Swapping residues in a minibinder against a DUF59 protein

The target is a DUF59 domain-containing protein from Actinomadura sp. KC216.

Target sequence: MTRESVLETLRDCYDPEIPVNVVDLGLVHDVRVTAGRVRVLMTLTSRFCPMAEHMANEVRERLVALDGVAGAEVELVWDPPWTPARMTDAGRRELGMK

Starting binder, the first reference: QRERERRKERLRRRFRKWQEKQQEKHLKKLRKSLERKAKKNGDNPASIEKQLKDFEKKWKKHWEEQPDLREMIINQAN

Here is the predicted structure of the unmutated complex.
């Protein structure tokens, strides 16, 4: 199980307000893979989103479903706050931005 | 300018439809979770409907009060 496979799984996870995956929105701050344990440090587009904990749990559930994952932890952080500048080129294309 | 405004409006509709879909998806999961908890605890099913309505109200308020971020993204659209 690799950092790249974790990132591919995260590309199946979407923000509840913006129809772009969490990787291409730039919501993922850090991914650590050690001895089959996955730790993801990420944010959301809005600090007070009522779906924040449910989103984090959905991400965790997808990660634990990966082969070779002994455990997964998703931590939501709010500093630094998200800005649209964090989007990848793919995320910008998805929304028609340039 | 008319074409740019049409593109912005299409994106606004896309965001609105997306969040409605996500809210519906989440409410279904929340209902199932609350039903399992209520069965285990013997709780009154009427409290489930109240909790679902409370979430819907909370989400609508959140969506309506946070337009600045969406408008920032929309105004950068081609």

All structures and outcomes here are computed predictions, not experimental measurements.

Problem: Binder Q22, in helix 1, rests against target P16. In what direction, if any, would swapping Q to L at position 22 move predicted binding?

Solution: Sharply downward, so the reference stands. L22 keeps target P16 and adds M51, but binder R14, F15 and W59 each lose a contact. Fitting leucine here may shift the surrounding interface.

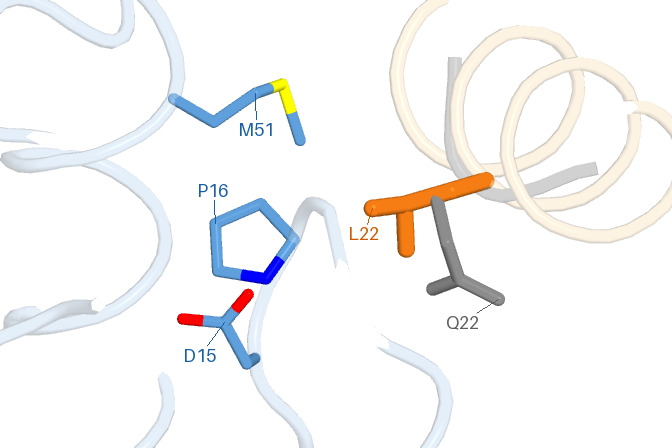
Q to L at position 22 near target D15, P16 and M51, with the old side chain gray, the new one orange and target residues blue. The close-ups each come from a single predicted structure, whose polar contacts are dashed; some don't hold up in repeat predictions, and the text doesn't count them.

Problem: A variant combines Q to P at position 22, which touches target P16, with N to V at position 78, which grazes target G96 and M97. Is the predicted binder better or worse?

Solution: Much worse, and both swaps are dropped. Neither new residue holds a steady target contact. Proline may distort helix 1, though its effect is not isolated.

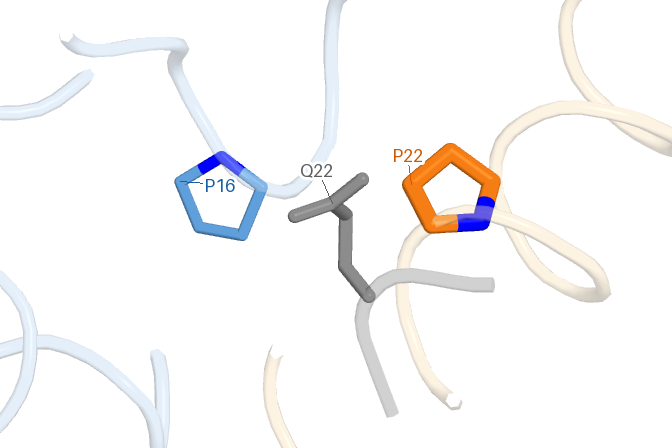
Q to P at position 22, beside target P16.

Problem: Binder M72, in helix 3, touches target P84, and the terminal N78 brushes target G96 and M97. Is predicted binding preserved, improved or reduced following M to E at position 72 and N to Q at position 78?

Solution: Improved, and this variant becomes the reference. E72 still touches target P84, while Q78 forms a backbone hydrogen bond with target G96 and lies against K98. A better anchored tail may help, but either swap could contribute.

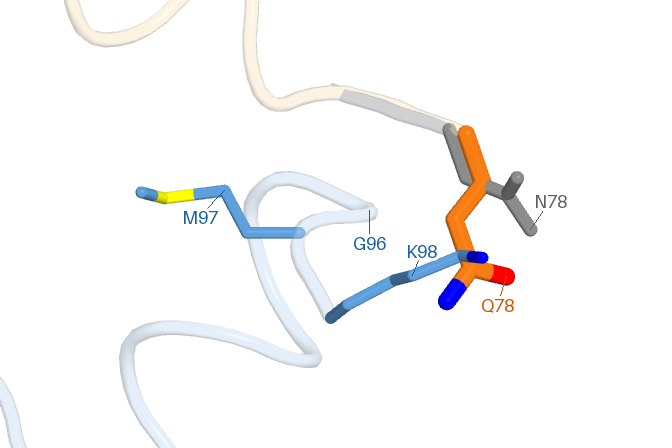
N to Q at position 78, with target G96, M97 and K98.

Problem: In helix 1, binder Q23 grazes target M51, while H26 touches target M51 and hydrogen-bonds to H54. What do Q to N at position 23 and H to W at position 26 do to binding?

Solution: They weaken predicted binding and are dropped. N23 has no steady contact, and W26 extends to target M55 and E58 but loses the hydrogen bond. Extra surface may not repay that loss.

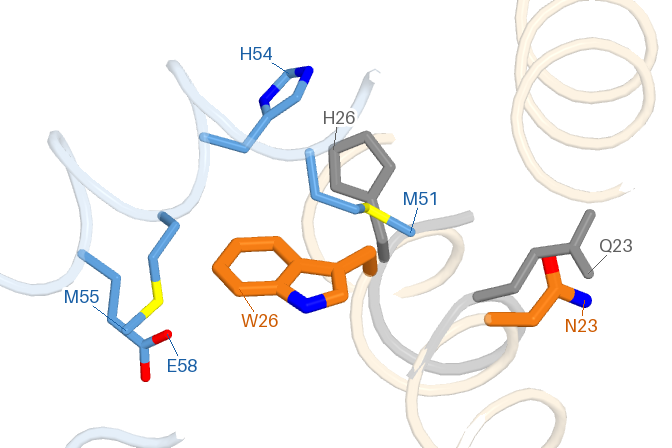
H to W at position 26 and Q to N at position 23, with target M51, H54, M55 and E58.

Problem: Binder Q22 touches target P16, and Q78 holds target G96 and K98. What happens to binding with Q to I at position 22 and Q to Y at position 78?

Solution: Predicted binding gets much weaker, so the reference stays. I22 adds target M51, as leucine does, and Y78 only skims target L95 and G96. Crowding in helix 1, a loosened tail or both may be responsible.

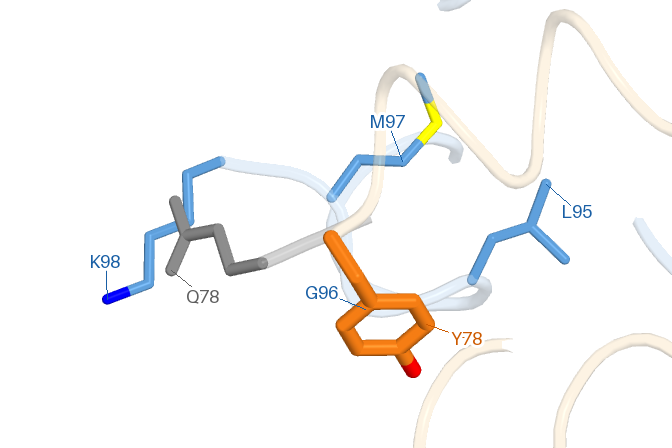
Q to Y at position 78, with target L95, G96, M97 and K98.

Problem: Binder L69, in helix 3, touches target T45, W82 and P84, and A77, in the tail, grazes target L95 through M97. Explain what L to H at position 69 and A to V at position 77 do to binding.

Solution: They enhance predicted binding, and both enter the reference. H69 keeps target W82, and V77 makes only light contact. Binder L11, Q76 and Q78 gain contacts with target L95, K98 and M97, respectively, suggesting a closer fit there, though neither swap is isolated.

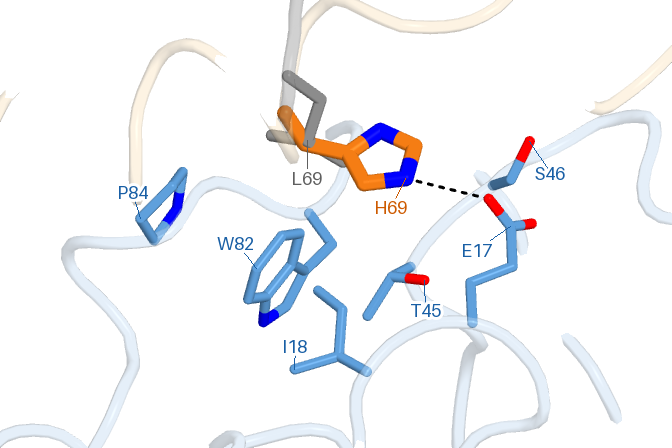
L to H at position 69, with target E17, T45, W82 and P84.

Problem: Binder W18, in helix 1, lies against target Y14, E17, I18 and P19 and hydrogen-bonds to the D15 backbone. Binder V77 skims target L95 through K98. Which way, if any, would W to Y at position 18 and V to N at position 77 move predicted binding?

Solution: Downward, and neither is kept. Y18 retains the hydrogen bond but loses target Y14, while N77 meets target M97. The smaller ring may cover the target loop less well.

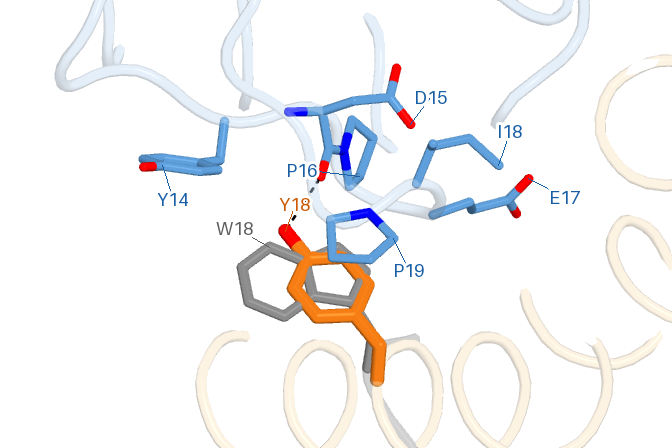
W to Y at position 18, with target Y14 through P19.

Problem: Binder Q22 still rests on target P16. Does Q to R at position 22 make a better or a worse binder?

Solution: Neither; predicted binding stays comparable, and Q22 remains. R22 hydrogen-bonds to the backbone of target Y14 and D15 and forms a salt bridge with E58. Binder K29 loses its own bridge to that glutamate and W59 loses contacts, so the changes may cancel.

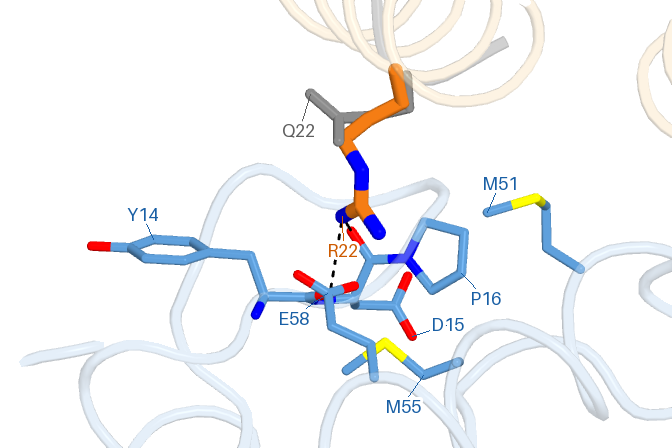
Q to R at position 22, with target Y14, D15, P16 and E58.

Problem: Binder E24, in helix 1, has no steady target contact, and H69 touches target W82. Is predicted binding preserved, improved or reduced following E to A at position 24 and H to M at position 69?

Solution: Reduced, so both are discarded. A24 stays off the target, M69 keeps target W82, and binder W59 loses target E17. Position 69 may suit a polar ring, but these contacts do not settle the cause.

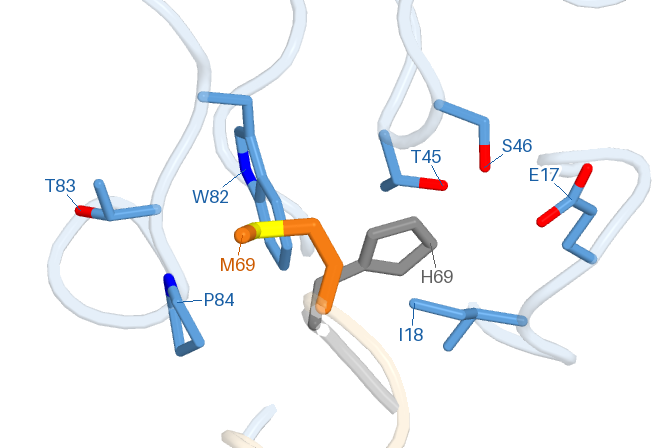
H to M at position 69, with target E17, T45, S46 and W82.

Problem: Binder Q22 has target P16 as its partner. What does Q to V at position 22 do to binding?

Solution: Nothing notable; predicted binding holds steady, and the reference is unchanged. V22 touches target P16 without reaching M51. Unlike leucine, valine may be small enough to fit with little disturbance.

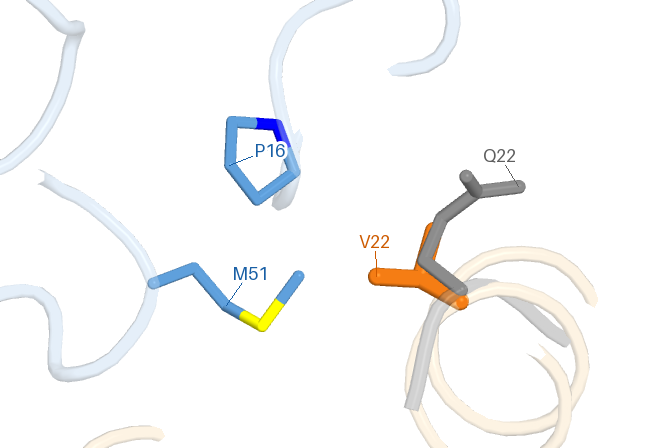
Q to V at position 22, with target P16 and M51.

Problem: Binder Q19, in helix 1, only brushes target P16. What happens to binding if we go with Q to R at position 19?

Solution: Predicted binding is roughly unchanged, and Q19 stays. R19 is just as peripheral, which probably explains the tolerance. Binder K25 gains a salt bridge with target E58, without evident benefit.

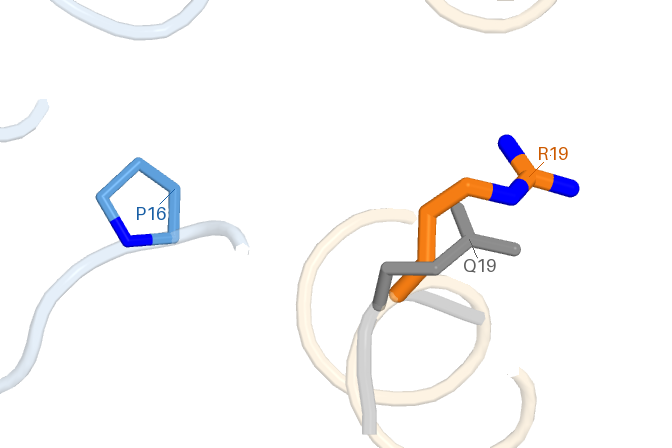
Q to R at position 19, near target P16.

Problem: Binder F55, in helix 2, covers target P50 and M51. Explain what F to G at position 55 does to binding.

Solution: It impairs predicted binding and is dropped. G55 has no steady contact, and binder H26 loses its packing against target H54. Removing the ring probably uncovers a hydrophobic patch, and glycine may also loosen the helix.

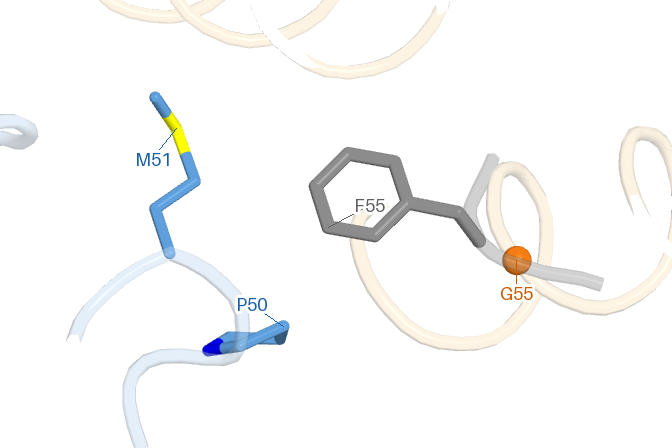
F to G at position 55, with target P50 and M51.

Problem: Binder Q66, in the loop between helices 2 and 3, grazes target S46. In what direction, if any, would Q to D at position 66 move predicted binding?

Solution: Upward, and this variant becomes the reference. D66 hydrogen-bonds to target S46, while binder H62 gains contacts with target E17 and F48, including a hydrogen bond to the F48 backbone. The short carboxylate seems well placed to secure this stretch.

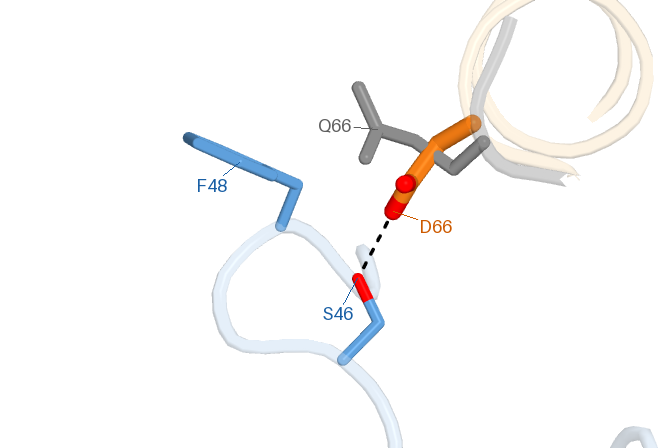
Q to D at position 66, with target S46 and F48.

Problem: Binder F15, in helix 1, sits against target I18, P19 and L95. Does F to M at position 15 give a better or a worse binder?

Solution: Neither; the prediction is comparable, and F15 stays. M15 touches only target I18, suggesting that a flexible hydrophobic side chain can suffice here.

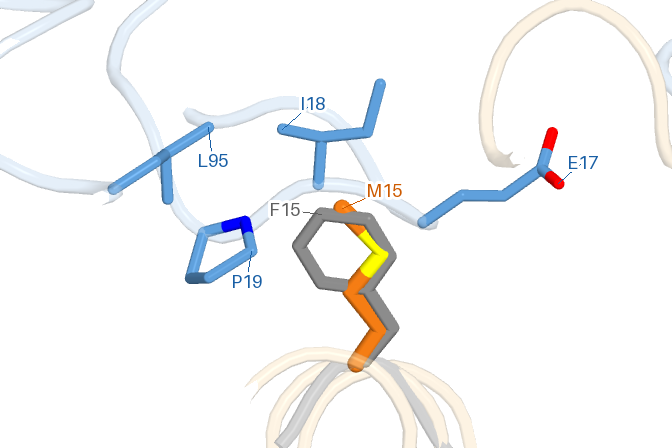
F to M at position 15, with target I18, P19 and L95.

Problem: Binder W18 spans target Y14, E17, I18 and P19 and bonds to the D15 backbone. Is predicted binding preserved, improved or reduced following W to H at position 18?

Solution: Reduced, so W18 remains. H18 keeps the same partners, but binder F15 loses target I18 and binder H62 loses packing against target E17. As with tyrosine, a smaller ring may offer too little surface.

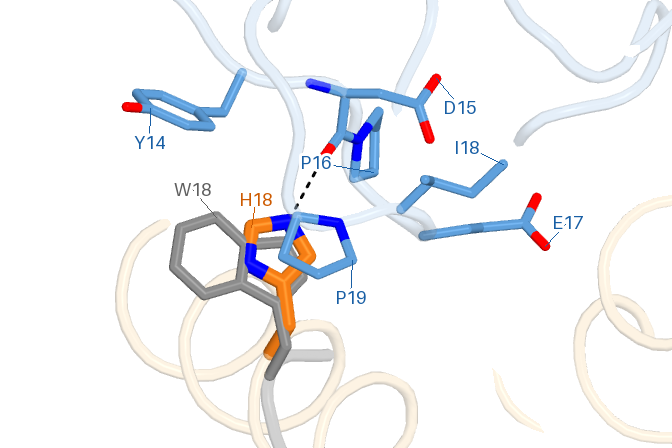
W to H at position 18, with target Y14 through P19.

Problem: Binder H26 touches target M51 and H54, hydrogen-bonding to the latter. What does H to G at position 26 do to binding?

Solution: It greatly weakens predicted binding and is discarded. G26 merely grazes target M51. The loss of both packing and a hydrogen bond is the likely cause, perhaps compounded by a more flexible helix.

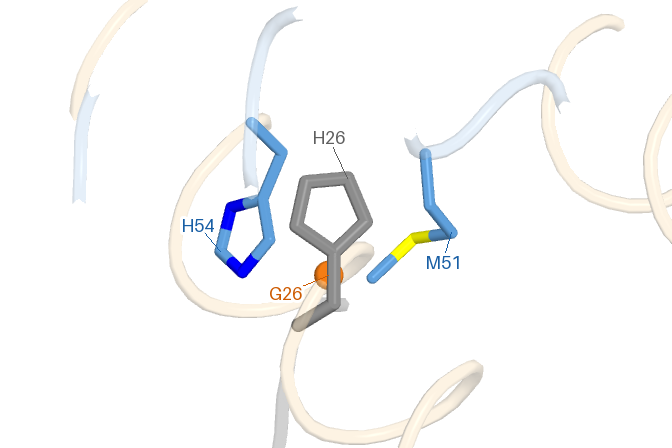
H to G at position 26, with target M51 and H54.

Problem: Binder D66 bonds to target S46, and I73, in helix 3, nestles among target I18, W82, P84 and M97. What happens to binding with D to A at position 66 and I to T at position 73?

Solution: Predicted binding gets far weaker, and the reference stands. A66 loses the hydrogen bond, and T73 retains only target I18 and P84. Both the missing polar link and the thinner hydrophobic packing plausibly contribute.

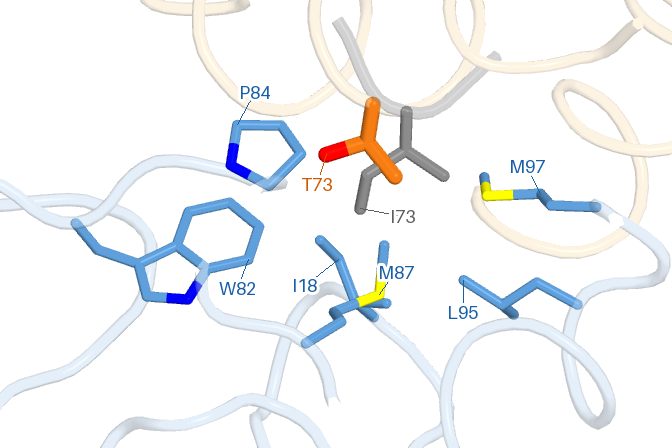
I to T at position 73, with target I18, W82, P84 and M97.

Problem: Binder F15 touches target I18, P19 and L95, and R70, in helix 3, forms a salt bridge with target E17. Explain what F to H at position 15 and R to K at position 70 do to binding.

Solution: They severely impair predicted binding, and neither is kept. H15 holds only target P19, and K70 loses the bridge despite its charge. Histidine may be too polar for its patch, and lysine may lack arginine's reach.

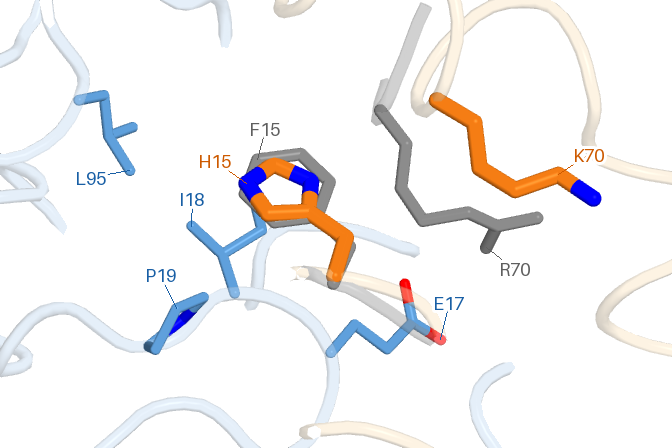
F to H at position 15 and R to K at position 70, with target E17, I18, P19 and L95.

Problem: Binder K17, in helix 1, and E65, in helix 2, have no steady target contacts. Which way, if any, would K to R at position 17 and E to R at position 65 move predicted binding?

Solution: Downward, so both are dropped. Neither arginine engages the target, yet binder D66 loses its bond to target S46, and binder H62 loses packing against target E17 and F48. The effect appears indirect, and its cause is unclear.

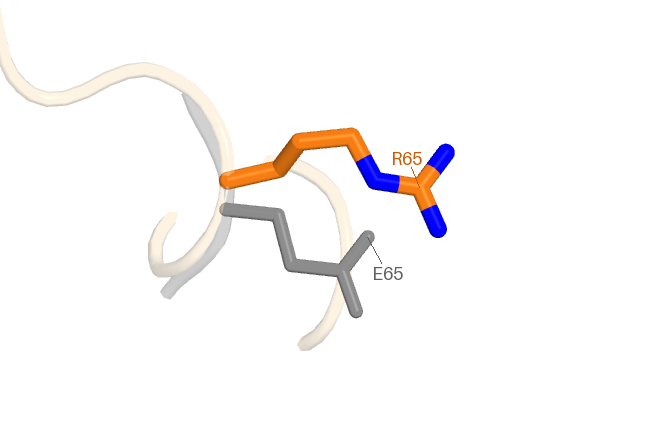
E to R at position 65, with no target residue close enough to draw.

The best design overall carries D66, H69, E72, V77 and Q78, and is predicted to bind far better than the start, with a confidently modelled interface.

Final sequence: QRERERRKERLRRRFRKWQEKQQEKHLKKLRKSLERKAKKNGDNPASIEKQLKDFEKKWKKHWEEDPDHREEIINQVQ

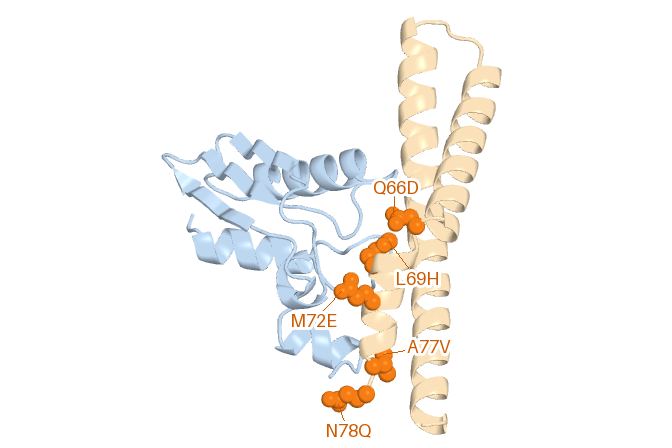
The final complex, with the target pale blue, the binder pale orange and side chains that differ from the start as orange spheres.

The predictions favor a binder that covers the target's hydrophobic patches. On the binder, that means tryptophan at 18 and a nonpolar residue at 15 against target I18 and P19, aromatic F55 and W59 over target P50 and M51, and isoleucine at 73 beside target W82 and P84. They also favor well-placed polar groups: binder H62, H69 and R70 around target E17, histidine at 26 for target H54, and aspartate at 66 for target S46. Binder Q76 and Q78 add backbone hydrogen bonds to target K98 and G96. Of the retained swaps, only the aspartate shows its benefit alone.

Binder position 19 tolerates arginine, and position 22 accepts glutamine, valine or arginine. The predictions disfavor leucine at 22, smaller rings at 18, and glycine at 26 or 55. Paired swaps also caution, less conclusively, against proline or isoleucine at 22, polar replacements at 15 or 73, and lysine at 70.